# Reading side-chain substitutions in a minibinder for a Brucella invasion protein B homolog

How can a small protein grip a surface where charged, polar and nonpolar side chains lie close together? Covering nonpolar atoms is generally favorable, but a polar group that loses its water needs a new partner. The strands and loops of our target, invasion protein B homolog BruAb1_0366 from Brucella abortus biovar 1, pose this problem to an 80-residue minibinder.

Target sequence: ASLPGGASTLQETYQDWTVSCQSQKDTTACVMRQEQSSAQTGQRVLTAELRNVAGGKVDGVLLMPFGLDLAKGASLKIDDTAGPNLTFSTCLPQGCLAPVSFDAKQVAALKSGTNINVTTTALSPSQPVAFKISLKGFGAALDRIQALTK

Starting binder: MKYTLTIFPAKDKNGKEVVALILEDENGTIYPFPPFKAEDDKDKREKVLWLIMLFRRLFGDDLEVVIEAEDKELYEDFLN

Folding the sequences together gives this model.
Amino acid sequence: ASLPGGASTLQETYQDWTVSCQSQKDTTACVMRQEQSSAQTGQRVLTAELRNVAGGKVDGVLLMPFGLDLAKGASLKIDDTAGPNLTFSTCLPQGCLAPVSFDAKQVAALKSGTNINVTTTALSPSQPVAFKISLKGFGAALDRIQALTK
Amino acid sequence: MKYTLTIFPAKDKNGKEVVALILEDENGTIYPFPPFKAEDDKDKREKVLWLIMLFRRLFGDDLEVVIEAEDKELYEDFLN
């Protein structure tokens, strides 16, 4: 499918999620992104960039701050329901990346949920570090991406 | 600092669609990634475009993107 009006790019905001798409020839790629910053420091804390996949799945990446114990990975919960456990792949100047995949059952939970709760471990001192990813607008953003890339 | 992202759309030894990538900076540092799985040919093409979008957002004008595949002409429009 093509973007509205034959545009090559599109950006729309659905509460806490920004949908960004690019269309090239017969291919359209869309992501939904949430970027969080510390209110105290203004520093970027976490970026989630997710995309629709066939079969009701969602995949993407989380970009998390330096200083985490990468060997311990990250554990995700959709509100109180278990989600995937992640392994960090690499660290870039902007932070450390962890690929993420949600199966169709997990996506249904995301569409009806309030937060993704991310638990990690600080490297020094070793202690739990938690992040929340808001699901406000997740369902609408995902529905839009599905309509745009159908 | 300049970076080169090389994307390898391919099939693994079991015939499954994958998108592999390597990021290298101008000092020769290599940032390896596990391959991304793709559900089918359509998802593979979308994943290639997505990865270009992601890394261009992260690195801006400091990024050069290279696609290495036997059918790389199918992806050349993504680089414009």

All structures and effects of substitutions here are inferred from computation, not measured. Each round alters the template, meaning the best design so far. Substituted residues belong to the binder, and the partners they touch belong to the target.

## Round 1: F33L and F36W

Problem: In a binder loop, Phe33 rests on target Thr90 and Leu97, while Phe36 has no steady partner. What follows from shrinking one and enlarging the other?

Solution: The modelled interaction gets stronger, and both substitutions enter the template. Leu33 only grazes the target, but Trp36 lies against Asp59, Gly60, Val61 and Pro99. Its larger ring probably supplies the gain, although neither change is tested alone.

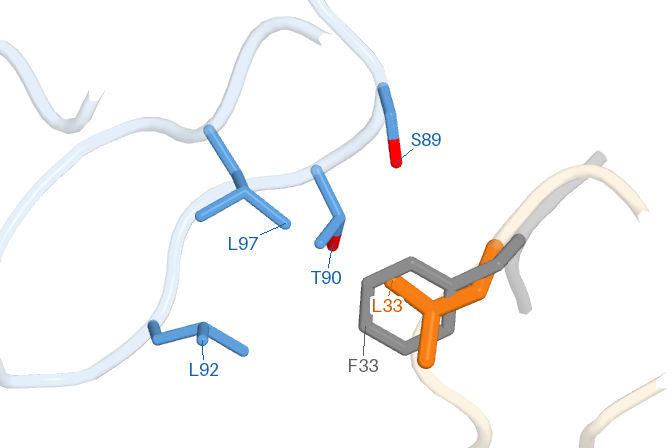
F33L beside target Ser89, Thr90 and Leu97, with the old side chain gray, the new one orange and target residues blue. These views use one predicted model apiece and draw its polar contacts as dashes; the text follows the consensus of the predictions, so the two can differ.

## Round 2: L33N, E39Y and L58Y

Problem: Leu33 makes little contact, loop residue Glu39 touches target Val53 and pairs with Lys57, and Leu58 in the first helix meets Gln94. How do an amide and two tyrosines fare?

Solution: This is a poorer predicted binder, so the template stays. Asn33 hydrogen-bonds to target Ser89 and Tyr58 to Glu49, but Tyr39 cannot keep the salt bridge, and binder Tyr31 leaves Leu92. The losses may outweigh the new bonds.

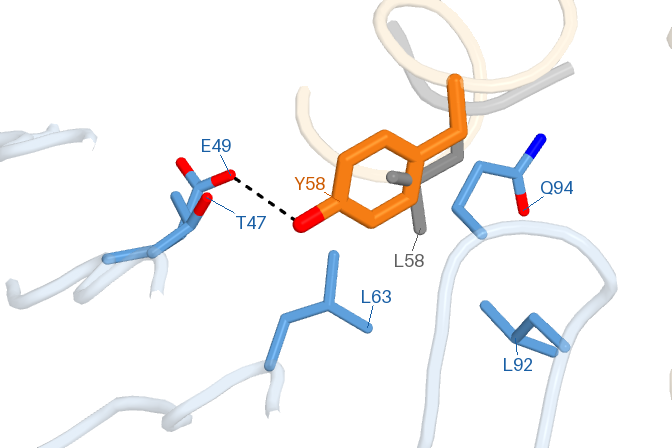
L58Y among target Glu49, Leu63, Leu92 and Gln94.

## Round 3: D43Q, L58T and F78N

Problem: In the first helix, Asp43 pairs with target Arg51 and Leu58 touches Gln94. Phe78, in the second, covers Gln24 and Thr27. Can neutral polar residues take their places?

Solution: The calculation heavily disfavors the set, which is dropped. No reliable bound arrangement emerges, so contacts cannot tell us which substitution is responsible.

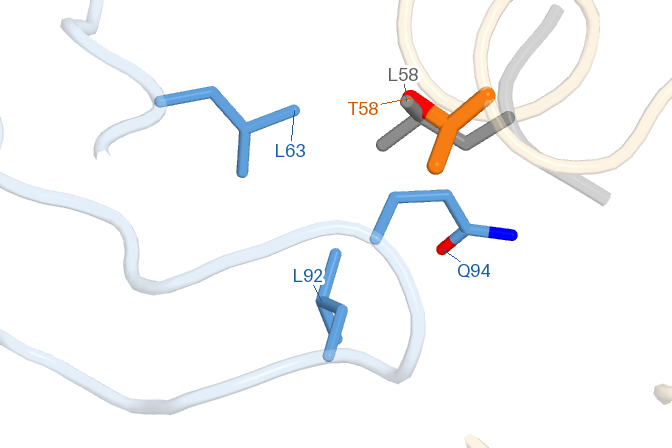
L58T with target Leu63, Leu92 and Gln94.

## Round 4: Y31L, R45Q and D77S

Problem: Loop residue Tyr31 leans on target Leu92. From the helices, Arg45 hydrogen-bonds to Thr27 and Asp77 skims Gln24 and Lys25. What do smaller side chains do here?

Solution: Predicted binding is about the same, and the template stands. Gln45 preserves the Thr27 bond, while Leu31 and Ser77 touch only lightly, suggesting some latitude at these positions.

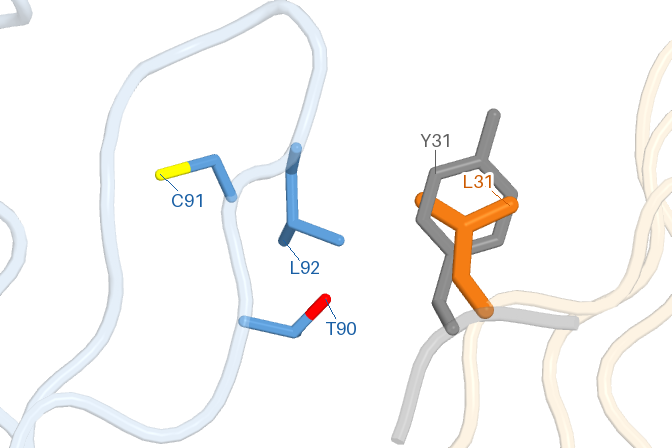
Y31L near target Thr90, Cys91 and Leu92.

## Round 5: K42T and W50N

Problem: In the first helix, Lys42 bonds to the backbone of target Thr149. Trp50 sits against Val31, Arg51, Gly60 and Val61 and hydrogen-bonds to Glu49. What happens when both become small and polar?

Solution: The modelled interaction gets much weaker, and neither is kept. Thr42 has no steady partner, and Asn50 reaches only Arg51. Losing the broad indole ring is the likeliest cause, though it is not isolated.

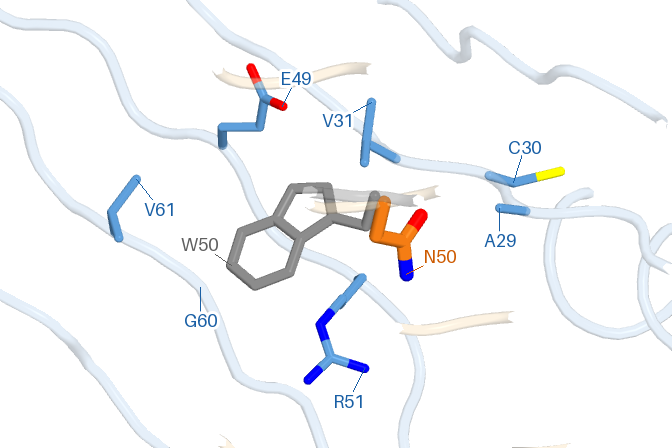
W50N facing target Val31, Glu49, Arg51, Gly60 and Val61.

## Round 6: P32H and W50D

Problem: The backbone of loop residue Pro32 bonds to target Ser89, and Trp50 counts positive Arg51 among its neighbors. How does a negative charge at 50 fare alongside histidine at 32?

Solution: The variant is expected to be a far weaker binder and is set aside. Asp50 forms a salt bridge with Arg51 but loses the ring's other contacts, and His32 loses the Ser89 bond. One charge pair apparently cannot replace so much packing.

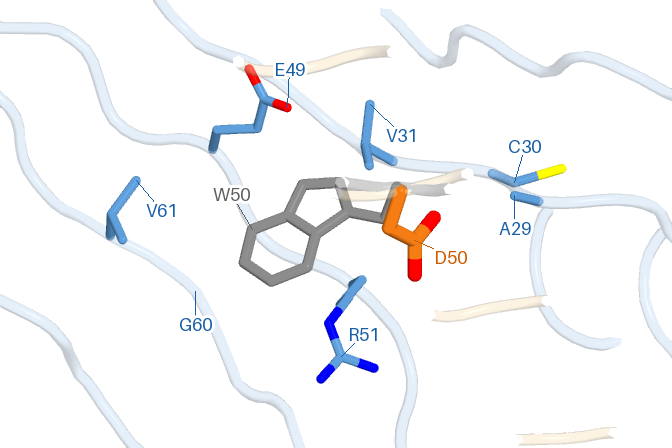
W50D with target Val31, Glu49 and Arg51.

## Round 7: E39K

Problem: Glu39 touches target Val53 and forms a salt bridge with Lys57. What does reversing its charge do?

Solution: The reversal is disfavored by the calculation, so glutamate remains. Lys39 finds no steady contact, and binder Trp36 loses Pro99. Repulsion from target Lys57 plausibly unsettles the loop.

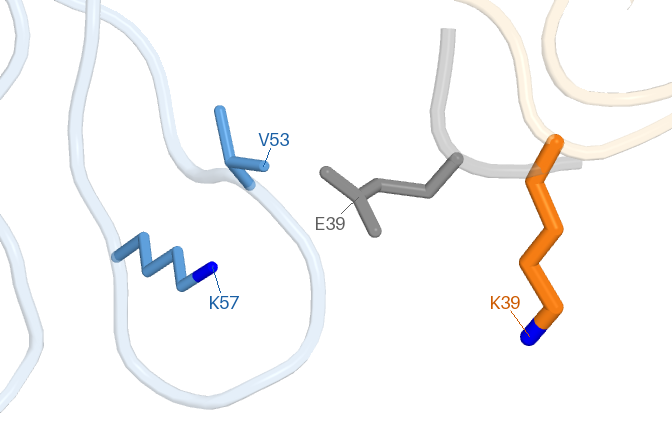
E39K near target Val53 and Lys57.

## Round 8: W36F and E46Q

Problem: Trp36 covers target Asp59, Gly60, Val61 and Pro99, while Glu46 in the first helix pairs with Arg51. What comes of a smaller ring and a neutral amide?

Solution: A poorer predicted binder results, leaving the template unchanged. Gln46 bonds to the target Thr28 backbone and touches Ala29, but Phe36 has no lasting contact. As in the starting design, phenylalanine seems too small to span this patch.

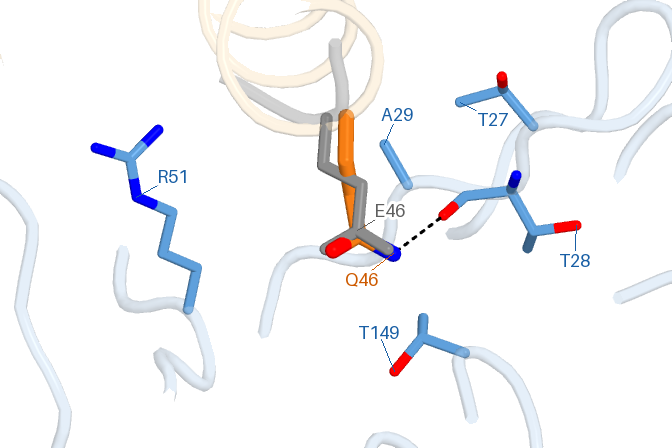
E46Q among target Thr28, Ala29 and Arg51.

## Round 9: L23I and D43E

Problem: Leu23, in the second strand, grazes target Leu92, and Asp43 pairs with Arg51. Do two conservative substitutions matter?

Solution: The modelled interaction weakens, and both are dropped. Ile23 still grazes Leu92, whereas Glu43 gives up Arg51 for faint contact with Val53 and Ala54. Binder Trp36 also loses Asp59 and Gly60, which may contribute, but either substitution could be responsible.

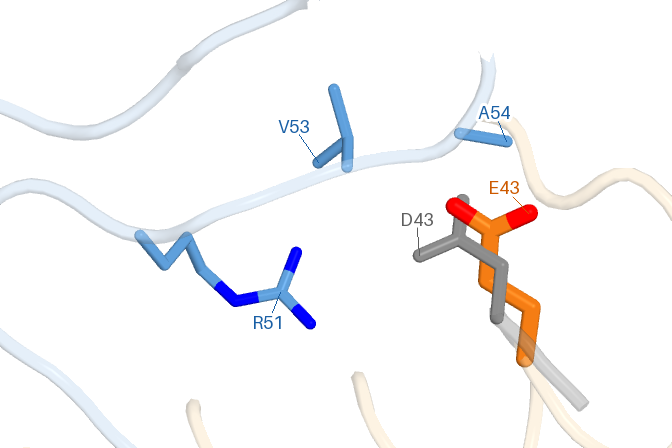
D43E beside target Arg51, Val53 and Ala54.

## Round 10: E39Q and K47N

Problem: Glu39 pairs with target Lys57. Lys47, in the first helix, pairs with Asp59 but lies near the like-charged Arg51. What if both binder charges go?

Solution: The calculation has no clear preference, so the template is retained. Asn47 hydrogen-bonds to Arg51, and Gln39 merely brushes Ala54. A gain at 47 may offset a loss at 39.

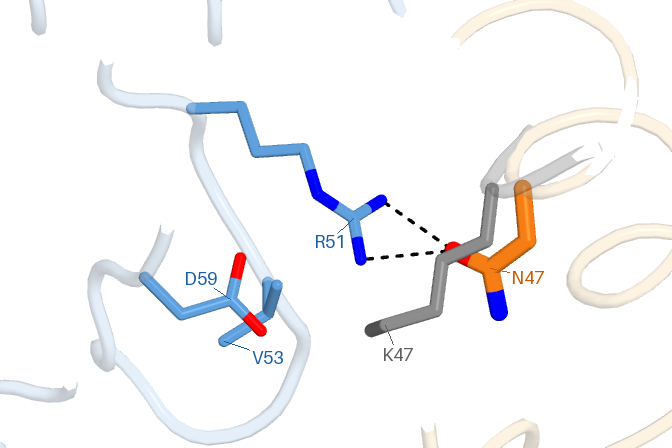
K47N with target Arg51, Val53 and Asp59.

## Round 11: L49S and F59Q

Problem: Along the first helix, Leu49 nestles among target Gln22, Gln24, Thr27 and Ala29, and Phe59 covers Leu92, Pro93 and Gln94. Do polar replacements suit these partly polar surroundings?

Solution: This is a much poorer predicted binder and is not carried forward. Ser49 hardly reaches the target, and Gln59 offers only a hydrogen bond to Gln94. Lost packing probably explains the result, since even polar target residues have carbon surfaces to cover.

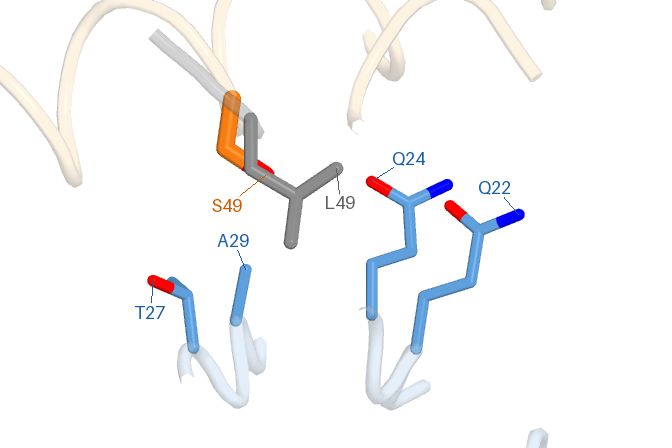
L49S among target Gln22, Gln24, Thr27 and Ala29.

## Round 12: R45Q, E46H and W50L

Problem: Arg45 bonds to target Thr27, Glu46 pairs with Arg51, and Trp50 spans the patch around Val31 and Val61. How does the helix fare with glutamine, histidine and a nonpolar leucine?

Solution: The combination is strongly disfavored by the calculation and discarded. The binder shifts, with Gln45 and His46 against Thr27 and Leu50 against Ala29 and Arg51. The Glu49 hydrogen bond is gone, suggesting that nonpolar character alone is insufficient at 50.

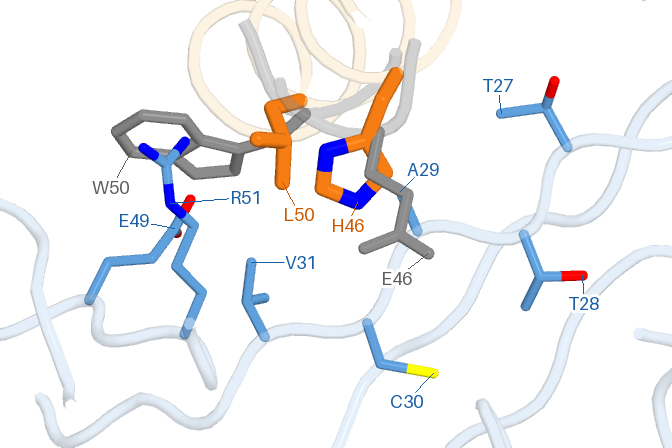
W50L and E46H with target Thr27, Ala29, Val31, Glu49 and Arg51.

## Round 13: P32A and L58W

Problem: Pro32 makes a backbone bond to target Ser89, and Leu58 both touches and bonds to Gln94. What do a more flexible loop residue and a large ring bring?

Solution: The modelled interaction changes little, and the template holds. Trp58 adds Val61, Leu92, Leu97 and a hydrogen bond to Glu49. However, Ala32 loses its bond and binder Trp36 loses much of its patch, so the changes may cancel.

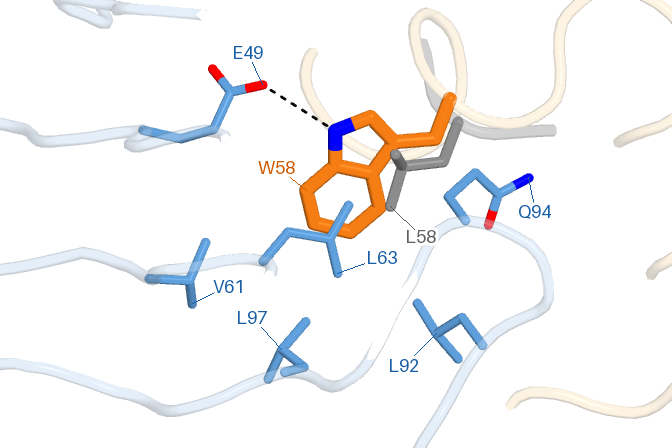
L58W among target Glu49, Val61, Leu92, Gln94 and Leu97.

## Round 14: E46Q, R57Q and D77T

Problem: Glu46 pairs with target Arg51, and Asp77 skims Gln24 and Lys25. Arg57, in the first helix, pairs with Glu35 and Glu49 while lying against positive Arg33. What does neutralizing all three do?

Solution: Expected binding stays about level, and none is adopted. Gln46 bonds to the Thr28 backbone, Gln57 still touches Arg33, and Thr77 remains peripheral. Reduced repulsion and the new bond may balance the lost salt bridges.

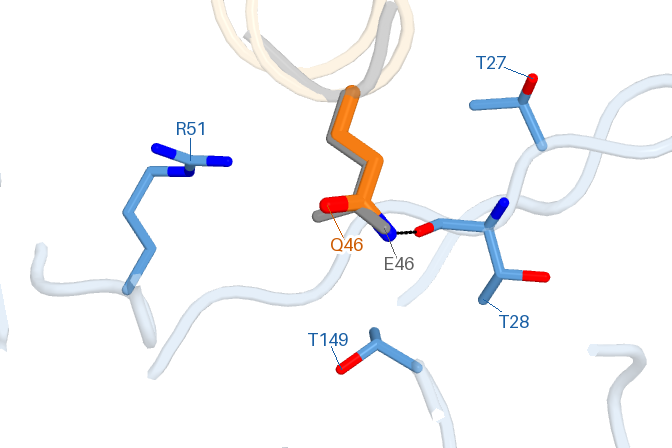
E46Q near target Thr27, Thr28, Arg51 and Thr149.

## Round 15: P32H, W50Y and M53F

Problem: Pro32 bonds to target Ser89, Trp50 reaches from Val31 to Gly60 and Val61, and Met53, one turn along, covers Cys21, Gln22 and Ala29. How does a different set of rings perform?

Solution: Much weaker binding is predicted, so the template stays. Phe53 keeps methionine's partners, but His32 loses its bond and Tyr50 misses Gly60 and Val61, despite holding Val31 and Arg51. Tryptophan's particular shape may matter, although the three effects cannot be separated.

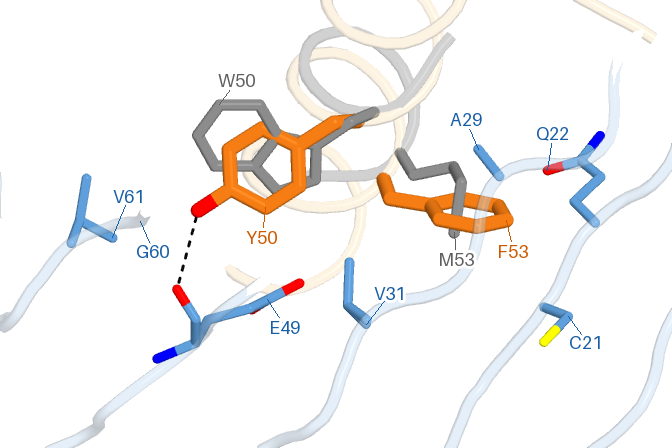
W50Y and M53F with target Cys21, Gln22, Ala29, Val31 and Glu49.

## Round 16: K47T

Problem: Lys47 is attracted to target Asp59 and sits close to positive Arg51. What happens with threonine as the only change?

Solution: The calculation favors it, and K47T joins the template. Thr47 hydrogen-bonds to Arg51, while binder Asp43 and Glu46 lose their salt bridges to that residue. Trading repulsion for a hydrogen bond probably helps, a benefit that E39Q may have masked for asparagine in round 10.

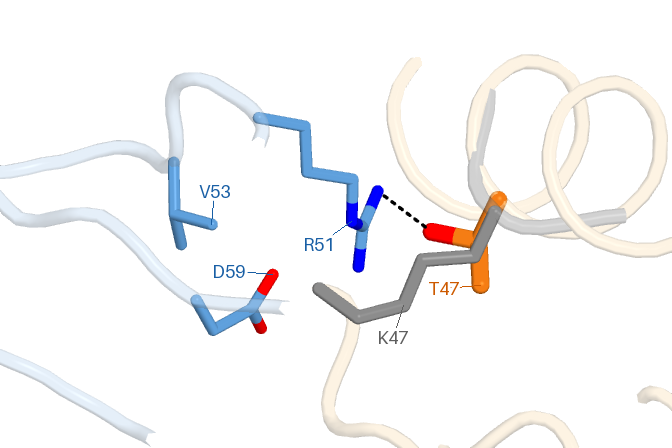
K47T beside target Arg51, Val53 and Asp59.

## Round 17: L23Y

Problem: Leu23 only just reaches target Leu92. What does a longer, aromatic side chain do?

Solution: The modelled interaction gets slightly weaker, and leucine stays. Tyr23 settles against Leu92, but binder Tyr31 loses that same partner, so the new contact may simply displace an existing one.

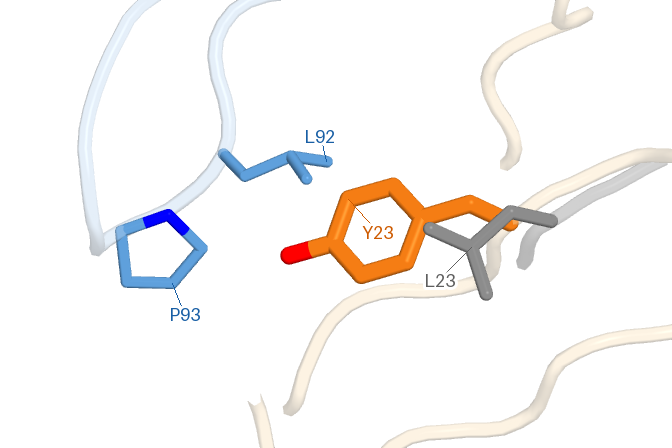
L23Y near target Leu92 and Pro93.

## Round 18: D43E, R45K and E46Q

Problem: In the current template, Asp43 lacks a steady partner and Glu46 touches target Thr27. Arg45 bonds to Gln24 and Thr27 and pairs with Asp26. How do three close relatives compare?

Solution: This is a slightly better predicted binder and becomes the template. Glu43 reaches Val53 and the Ala54 backbone, Lys45 keeps the Asp26 pairing, and Gln46 bonds to the backbones of Thr28 and Thr149. These backbone bonds may supply the gain. Unlike in round 9, D43E has no salt bridge to forfeit.

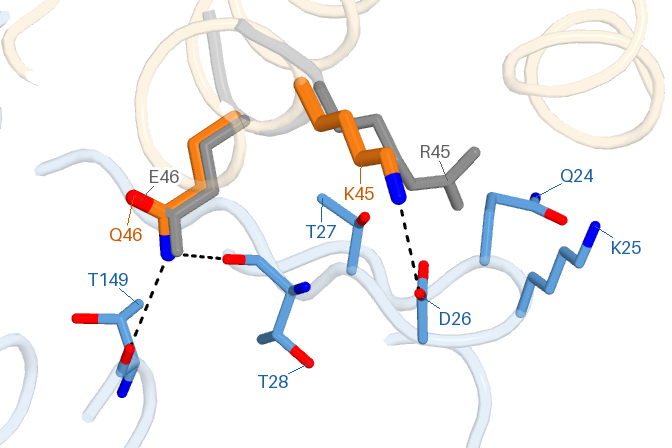
E46Q and R45K with target Asp26, Thr27, Thr28 and Thr149.

## Round 19: W36Y, K44R and T47S

Problem: Trp36 covers target Asp59, Gly60, Val61 and Pro99, helical Lys44 has no steady partner, and Thr47 touches and bonds to Arg51. What follows if each keeps its chemical class?

Solution: The design is expected to be a weaker binder and is not kept. Tyr36 makes only glancing contact, Arg44 remains unengaged, and Ser47 keeps the Arg51 bond without the packing. Reduced coverage at 36, 47 or both is the likely cost.

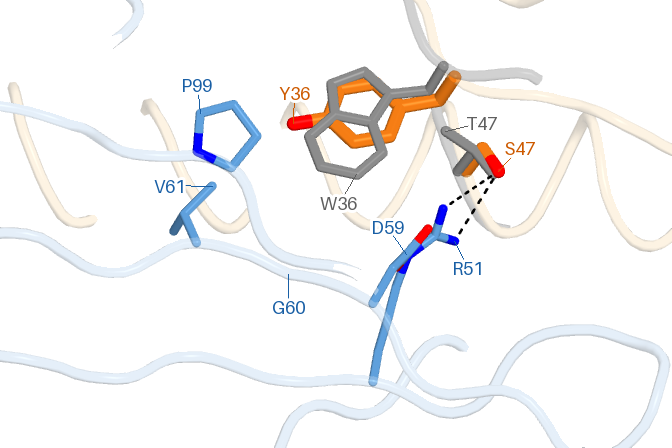
W36Y and T47S with target Arg51, Asp59, Val61 and Pro99.

## The design with F33L, F36W, D43E, R45K, E46Q and K47T

The round 18 template is the best overall. It is a far better predicted binder than the start, and its interface is modelled with confidence.

Final binder: MKYTLTIFPAKDKNGKEVVALILEDENGTIYPLPPWKAEDDKEKKQTVLWLIMLFRRLFGDDLEVVIEAEDKELYEDFLN

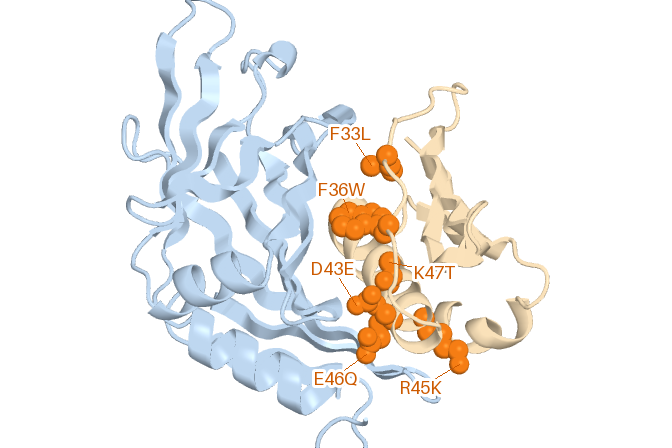
The final complex, with the target pale blue, the binder pale orange and side chains that differ from the start as orange spheres.

## What this target wants from a binder

The predictions favor broad packing from the first helix and the loop before it. They prefer tryptophan at binder position 50, over target Val31, Arg51 and Gly60 with a bond to Glu49, and at 36, over Asp59 to Val61 and Pro99. Every variant replacing either tryptophan fares worse, though always alongside other substitutions. Binder Leu49, Met53, Leu58, Phe59 and Phe78 extend the interface with sizable nonpolar side chains.

Around this core, the calculation favors neutral threonine at binder position 47 beside target Arg51, and glutamate over lysine at 39. Binder Glu43, Lys45 and Gln46 together add a slight predicted gain.

The predictions argue against small polar replacements in the core and against positive charge facing target Arg51 or Lys57. They also show no benefit from extra bulk that gains contacts in one place while giving them up elsewhere.